Nanobody edits against a cytochrome b5 heme-binding domain protein

The target was a cytochrome b5 heme-binding domain-containing protein from leotiomyceta, possibly a single domain of it. Its site combined aromatic and charged residues on helices with several neighbouring loops.

Target sequence: MVEHEPEPKRFEPKVPVQLDPPKDDPITVEELSKCDGTDPSRPTLVAIKGIVFDVSKNPAYGPNGQYHVFAGKDPSRALACSSLKPEDCRPDWYDLDDKEKTVLSEWFTFFSKRYNIVGKVKDATNY

Starting nanobody: EVQLLESGGGEVQPGGSLRLSCAASGFPLLPYYMSWYRQAPGKQREWVSVIDLEDDTYYAESVKGRFTISRDNAKNTLYLQMSSLRAEDTAVYYCTSDPRPSGSRGSEDRYWGQGTLVTVKP

Predicted complex (target, then binder):
């Protein structure tokens, strides 16, 4: 009998990641927007649910990466909706359905296991 | 209108090689996981290999060392380089993707291609 080997499911990074303790420094929308992967003197930052992650190690967010549209922004809505549309790269997600909110939570958990949290978007209302 | 289109199947002698391709289009976000499955005649569909967006790769034990999965994110294309082919590798090979980072295995969240036939002659 040939046993059906299941596809691996992975939440944890394959290589252990050393993460700093989360920081809660306020980061303005203006400062966040400068951290979009186009300035090598700045980190590449992505906010999710108002929490700012340093994604600098992943070139997917850099100027030639497929996710560059998210860099320097809070694309919570776009991640929830699995969208690359610029009009969806915005923080508001509370009106979305339960399936979309679950997808957003999965992205948040995924980032939390892989990238340092370096602050919070100042005056964010989308926690 | 997500589409996955496999190609590269055909007939090959034992010990031979084939390279399968899967062209992906219509995804609003690059799928985090892309996978190959296969189904031999009269058997259940089985997992073969998976690659994530970080290029980490996994293989079913039956194909380790013989098959290599890769992806070209600029072309949104998945590949399976198959070598040292055996009669038991005869199957329809399916490209599939899961856009969620948790890697859901539910059929409702996965996209499937129509398949490409690989026949390893006896």
């Amino acid at each position: 009998m040939v046993e059906h080997e299941p596809e691996p499911k992975r939440f944890e990074p394959k290589v252990p990641v050393q993460l700093d303790p989360p920081k809660d420094d306020p980061i303005t929308v203006e400062e966040l927007s400068k951290c979009d992967g186009t300035d090598p003197s700045r980190p590449t930052l992505v906010a999710i649910k108002g929490i700012v992650f340093d994604v600098s190690k992943n070139p997917a967010y850099g100027p030639n990466g497929q996710y560059h549209v998210f860099a320097g922004k809070d694309p919570s809505r776009a991640l929830a909706c699995s969208s690359l549309k610029p009009e969806d790269c915005r923080p508001d997600w509370y009106d979305l359905d339960d399936k979309e909110k679950t997808v957003l939570s999965e992205w948040f958990t995924f980032f939390s296991k892989r990238y340092n949290i370096v602050g919070k978007v100042k005056d964010a209302t989308n926690y | 209108e997500v589409q996955l289109l496999e190609s590269g199947g055909g007939e090959v002698q034992p010990g031979g090689s084939l390279r399968l391709s899967c062209a992906a289009s219509g995804f609003p976000l690059l799928p985090y996981y892309m996978s190959w499955y296969r189904q031999a005649p009269g058997k259940q569909r089985e997992w073969v290999s998976v690659i994530d967006l970080e290029d980490d790769t996994y293989y079913a034990e039956s194909v380790k060392g013989r098959f290599t999965i890769s992806r070209d994110n600029a072309k949104n294309t998945l590949y399976l380089q198959m070598s040292s082919l055996r009669a038991e590798d005869t199957a329809v090979y399916y490209c599939t993707s899961d856009p969620r980072p948790s890697g859901s295995r539910g059929s409702e969240d996965r996209y499937w291609g129509q398949g490409t036939l690989v026949t390893v002659k006896p």

Numbering ran sequentially along each chain, not by an antibody scheme. Every edit was to the binder, and each trial was built on and compared with the incumbent, the best design so far. All structures and outcomes were computed predictions, untested by experiment.

1. Change: P31→L/L53→P/G103→R. P31 in CDR1 had no stable contact, L53 in CDR2 lay against target Y67, and G103 in CDR3 grazed target K9. Predicted hold on the target: far tighter. L31 settled among target Y67, F70, S82, S83, L84 and W107. P53 met target W107 and made a backbone hydrogen bond to Y67, while R103 formed a salt bridge with target E7. The pose shifted, bringing binder E54 to target F110 and Y115. Filling a largely hydrophobic pocket probably helped, though no edit was isolated. This became the incumbent.

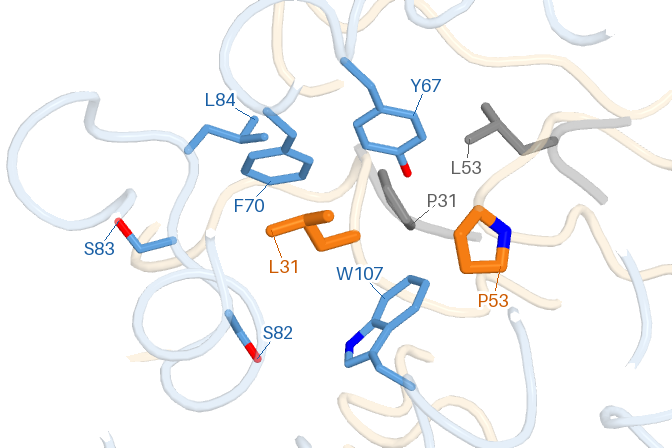
P31→L/L53→P near target Y67, F70, L84 and W107, with old side chains gray, new ones orange and target residues blue. Dashes in these pictures mark polar contacts in a single prediction; the text follows the consensus of the predictions, so the two can differ.

2. R103→Y replaced an arginine that touched target R10 and paired with E7. With this edit, predicted affinity stayed about where it was. Y103 rested on target E7 without the salt bridge, suggesting that the charge pair was dispensable. The incumbent stayed.

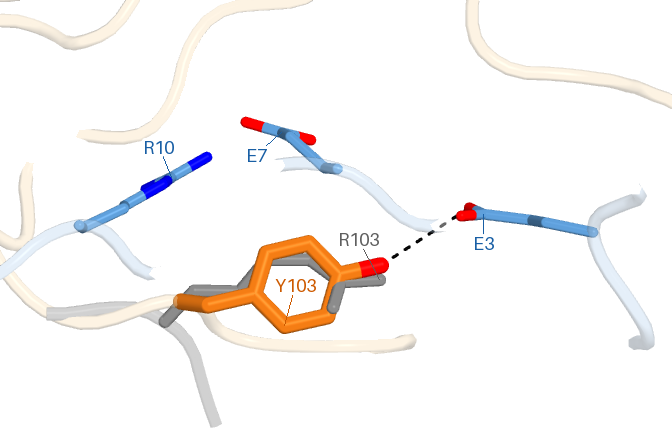
R103→Y with target E3, E7 and R10.

3. Next came Y33→F/P53→F/R103→G. Y33 in CDR1 had hydrogen-bonded to the target R10 backbone, P53 had contacted target Y67 and W107, and R103 target E7 and R10. The set tended to leave predicted binding alone. Both phenylalanines reached target W107 and F110, but G103 only brushed target R10, and binder L31 lost target Y67 and W107. Gains and losses may have cancelled, and the edits were dropped.

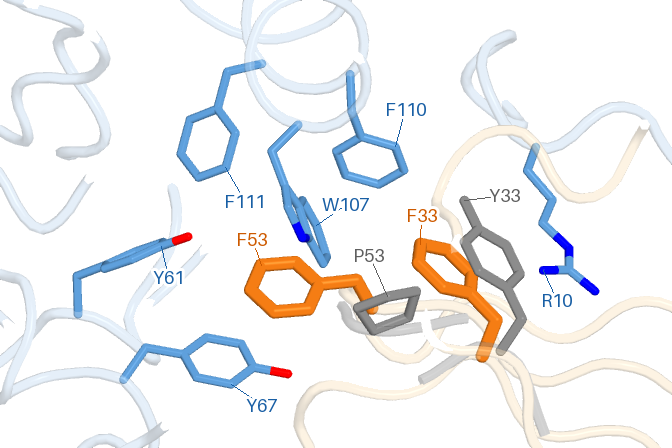
Y33→F/P53→F with target R10, Y67, W107, F110 and F111.

4. L31→P/R103→G/R110→D removed the pocket leucine and two CDR3 arginines paired with target E7. In this binder, the edits sharply reduced predicted binding and were discarded. P31 and D110 held no stable contacts, G103 grazed target R10, and neighbouring CDR1 residues lost contacts with target Y67, S82 and L84. The emptied pocket was a likely cause, though reversing the charge at binder position 110 could also have mattered.

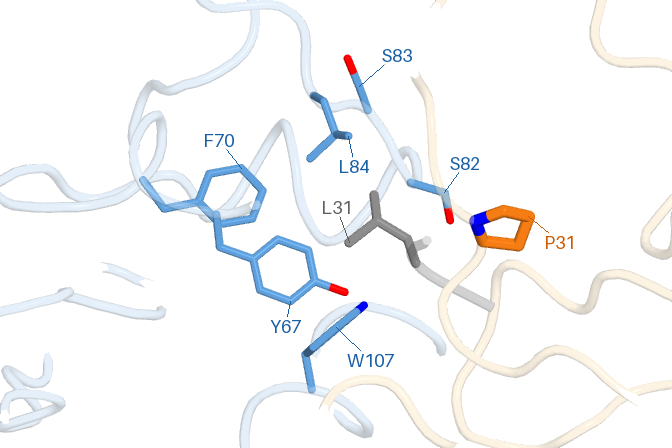
L31→P with target Y67, F70, S82, S83, L84 and W107.

5. Change: R100→L, at a CDR3 residue with a salt bridge to target E106 and a backbone hydrogen bond to target R10. Modelled hold on the target: tighter. L100 gave up both and lay against target E106 and W107. Nonpolar packing may have suited this version of the loop, without implying a general preference. The edit was kept.

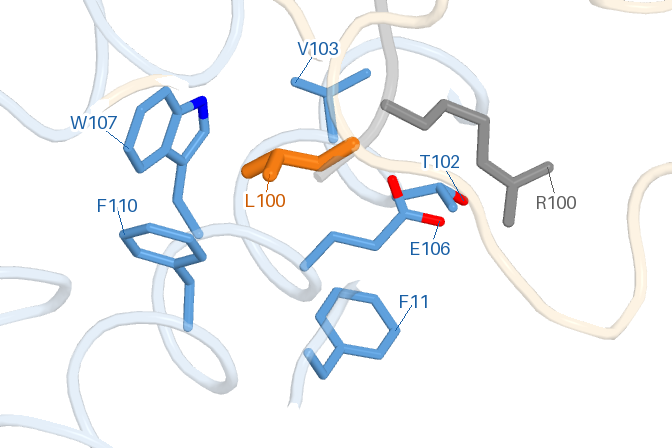
R100→L with target F11, E106, W107 and F110.

6. L31→W/E54→F altered the pocket leucine and a CDR2 glutamate hydrogen-bonded to target N58, Y61 and Y115. With this pair, computed affinity fell steeply. W31 reached target L79 but lost Y67 and S83, while F54 traded the hydrogen bonds for packing against target W107, F110 and R114. Pocket crowding, loss of the polar network, or both could have been responsible. The incumbent stood.

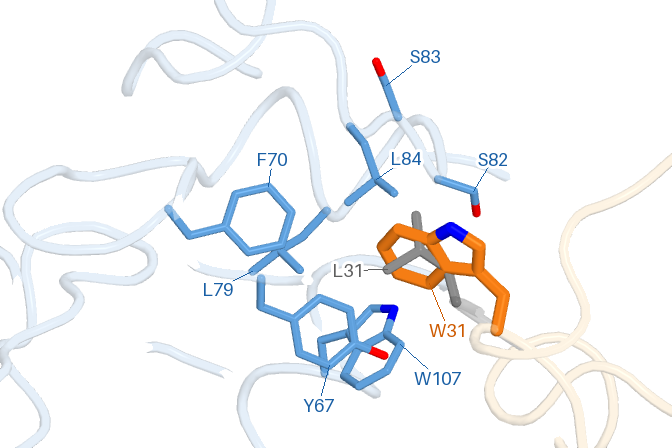
L31→W with target Y67, F70, L79, L84 and W107.

7. Under consideration next was Y32→F/P101→G, where Y32 in CDR1 leaned on target S82 and P101 in CDR3 skimmed target R10, F11 and E106. The pair tended to improve predicted binding and was carried forward. F32 kept target S82, G101 lightly touched target T102, V103 and E106, and binder Y33 gained a hydrogen bond to the target F11 backbone. Glycine may have relaxed the loop, but the two effects were not separated.

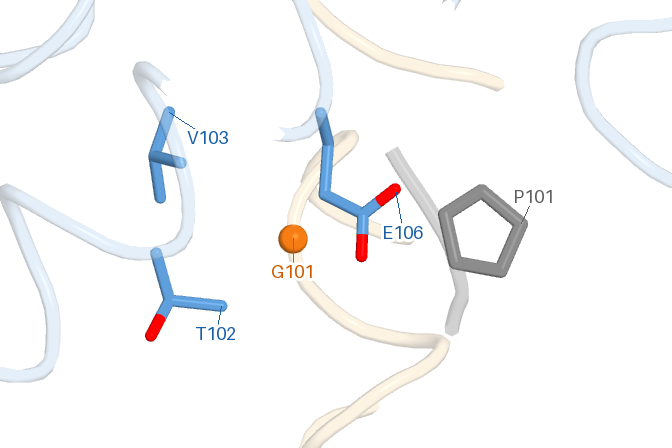
P101→G with target T102, V103 and E106, the old binder overlaid on the new pose.

8. In L30→I/D52→E/S104→G, the old CDR1 leucine contacted target Q66, Y67 and L84, the CDR2 aspartate paired with target R114, and the CDR3 serine grazed target T102 and E106. In this binder, the edits boosted predicted binding and were adopted. I30 and E52 kept the same partners, G104 brushed target E7, and a backbone hydrogen bond to target Y67 passed from binder P53 to E54. These modest rearrangements did not clearly explain the gain.

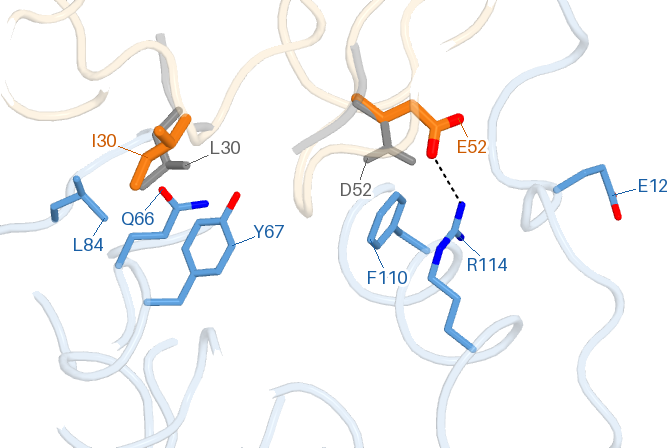
L30→I/D52→E with target Q66, Y67, L84 and R114.

9. Change: L100→D/R103→A/R105→I, all in CDR3. L100 now rested on target W107 and F110, and neither arginine had a lasting partner. Predicted hold: neither appreciably tighter nor looser. D100 and A103 made only glancing contacts, I105 made none, and binder V50 gained target E7. The leucine's packing was apparently not essential in this setting. The incumbent remained.

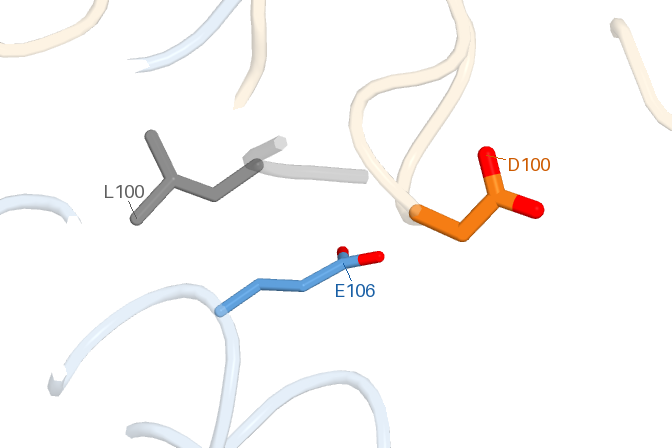
L100→D with target E106, the old binder overlaid on the new pose.

10. L31→D/E52→L/R103→Q replaced the pocket leucine, the partner of target R114 and an unengaged arginine. With these edits, predicted affinity fell greatly. No reliable pose emerged, so new contacts could not be read. Placing a charge in the hydrophobic pocket and removing a salt bridge were both plausible costs. Nothing was kept.

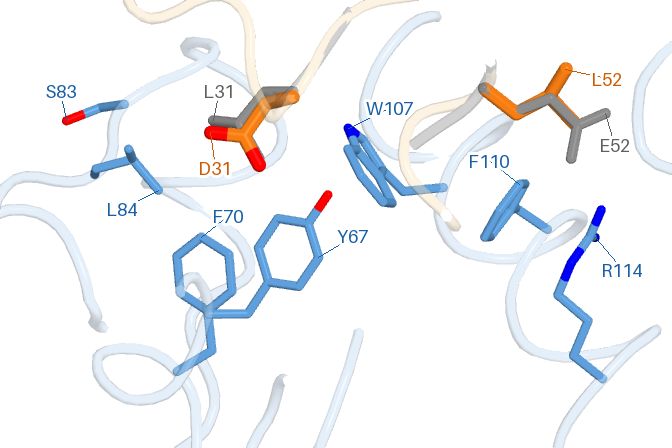
L31→D/E52→L with target Y67, F70, W107 and R114, the variant overlaid on the earlier design's pose.

11. Next considered was G106→Y, at a CDR3 glycine with no persistent contact. It tended to leave modelled binding alone. Y106 only grazed target E7, probably too lightly to matter, and the incumbent stayed.

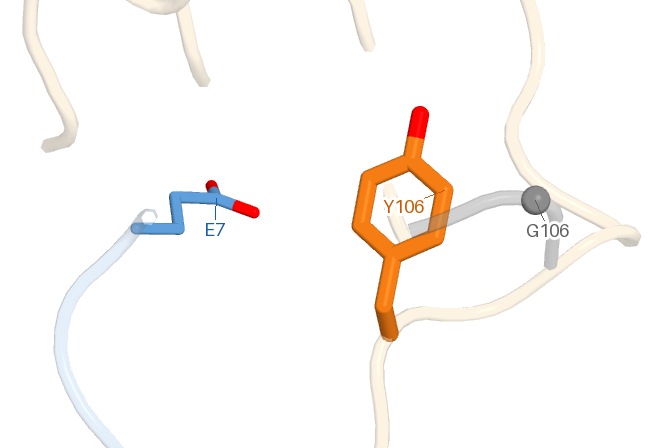
G106→Y with target E7, the old binder overlaid on the new pose.

12. I30→L/P53→F/G101→F/R105→L spanned all three CDRs. I30 had contacted target Q66, Y67 and L84, and P53 target W107 and F110. G101 had skimmed target R10, F11 and E106, while R105 was free. In this binder, the set greatly reduced predicted binding and was dropped. L30 kept the same partners and L105 found none, yet F53 added target Y67 and F111, and F101 spread onto target W107 and F110. The contacts did not explain the loss, though two new rings may have competed for one surface.

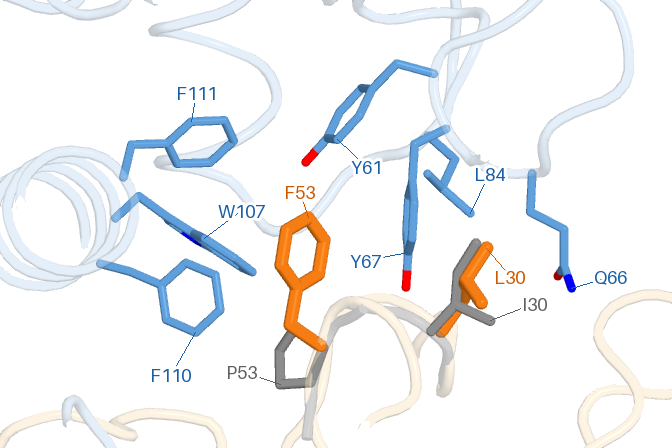
I30→L/P53→F with target Q66, Y67, L84, W107, F110 and F111.

13. Change: L100→R/R103→Y/G106→Y/E108→P. Of these CDR3 residues, only L100 had steady partners, target W107 and F110. Predicted hold: tighter. R100 regained its salt bridge with target E106, despite lying near the like-charged target R10. The other three stayed unengaged, while binder P99 gained packing against target V103 and binder G101 a backbone hydrogen bond to target R10. Since leucine had beaten arginine in trial 5, the accompanying edits may have reshaped the loop. This became the incumbent.

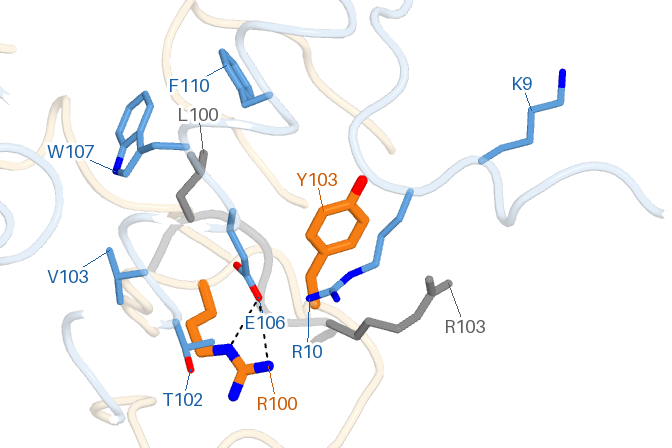
L100→R/R103→Y with target R10, T102, E106, W107 and F110.

14. I30→V shortened a side chain touching target Q66, Y67 and L84. With this edit, computed affinity stayed roughly level. V30 lost target L84 but kept the other contacts, including the backbone hydrogen bond to target Y67, so the extra reach seemed unimportant. I30 was retained.

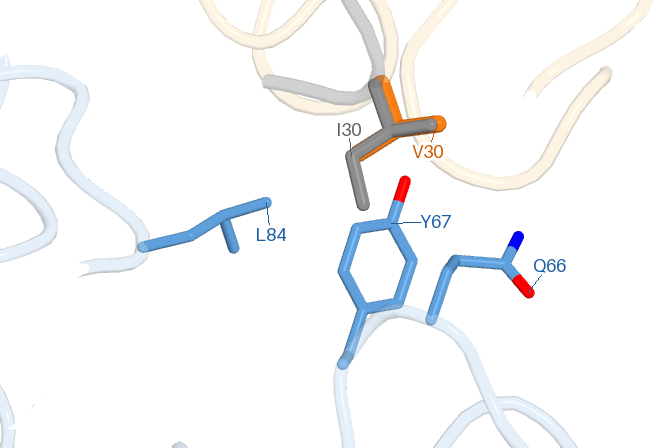
I30→V with target Q66, Y67 and L84.

15. The edit considered here was R105→E, at an arginine lying close to target R10. It tended to leave predicted binding unchanged. E105 found no stable partner, suggesting that any repulsion had been weak. The incumbent stood.

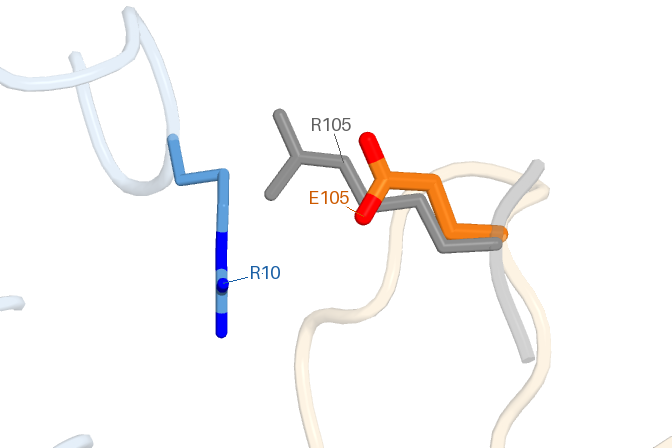
R105→E with target R10.

The best design came from trial 13. It had a confidently modelled interface and was predicted to bind far better than the start.

Final sequence: EVQLLESGGGEVQPGGSLRLSCAASGFPLILFYMSWYRQAPGKQREWVSVIEPEDDTYYAESVKGRFTISRDNAKNTLYLQMSSLRAEDTAVYYCTSDPRGSYGRYSPDRYWGQGTLVTVKP

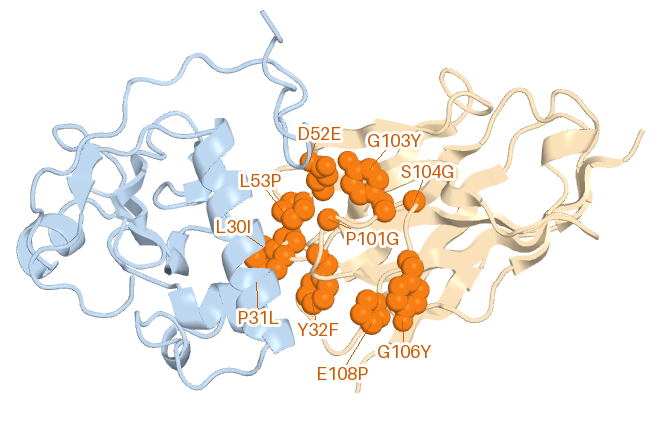
The final complex, with the target pale blue, the binder pale orange and side chains differing from the start as orange spheres.

Overall, the predictions favored a medium-sized hydrophobic side chain, leucine, at binder position 31, in the pocket lined by target Y67, F70, L84 and W107. Beside it, position 30 accepted isoleucine or valine. In CDR2 they favored compact P53 between two acids, with E52 pairing with target R114 and E54 bonding to target N58, Y61 and Y115. CDR3 contributed backbone hydrogen bonds through G101 and salt bridges from R100 and D109 to target E106 and K99, respectively. The preference at binder position 100 depended on context, and positions 103, 105 and 106 tolerated varied side chains. The choices to avoid, each seen only alongside other edits, were proline, aspartate or tryptophan at 31, hydrophobic replacements for E52 or E54, aspartate at 110, and phenylalanines at both 53 and 101.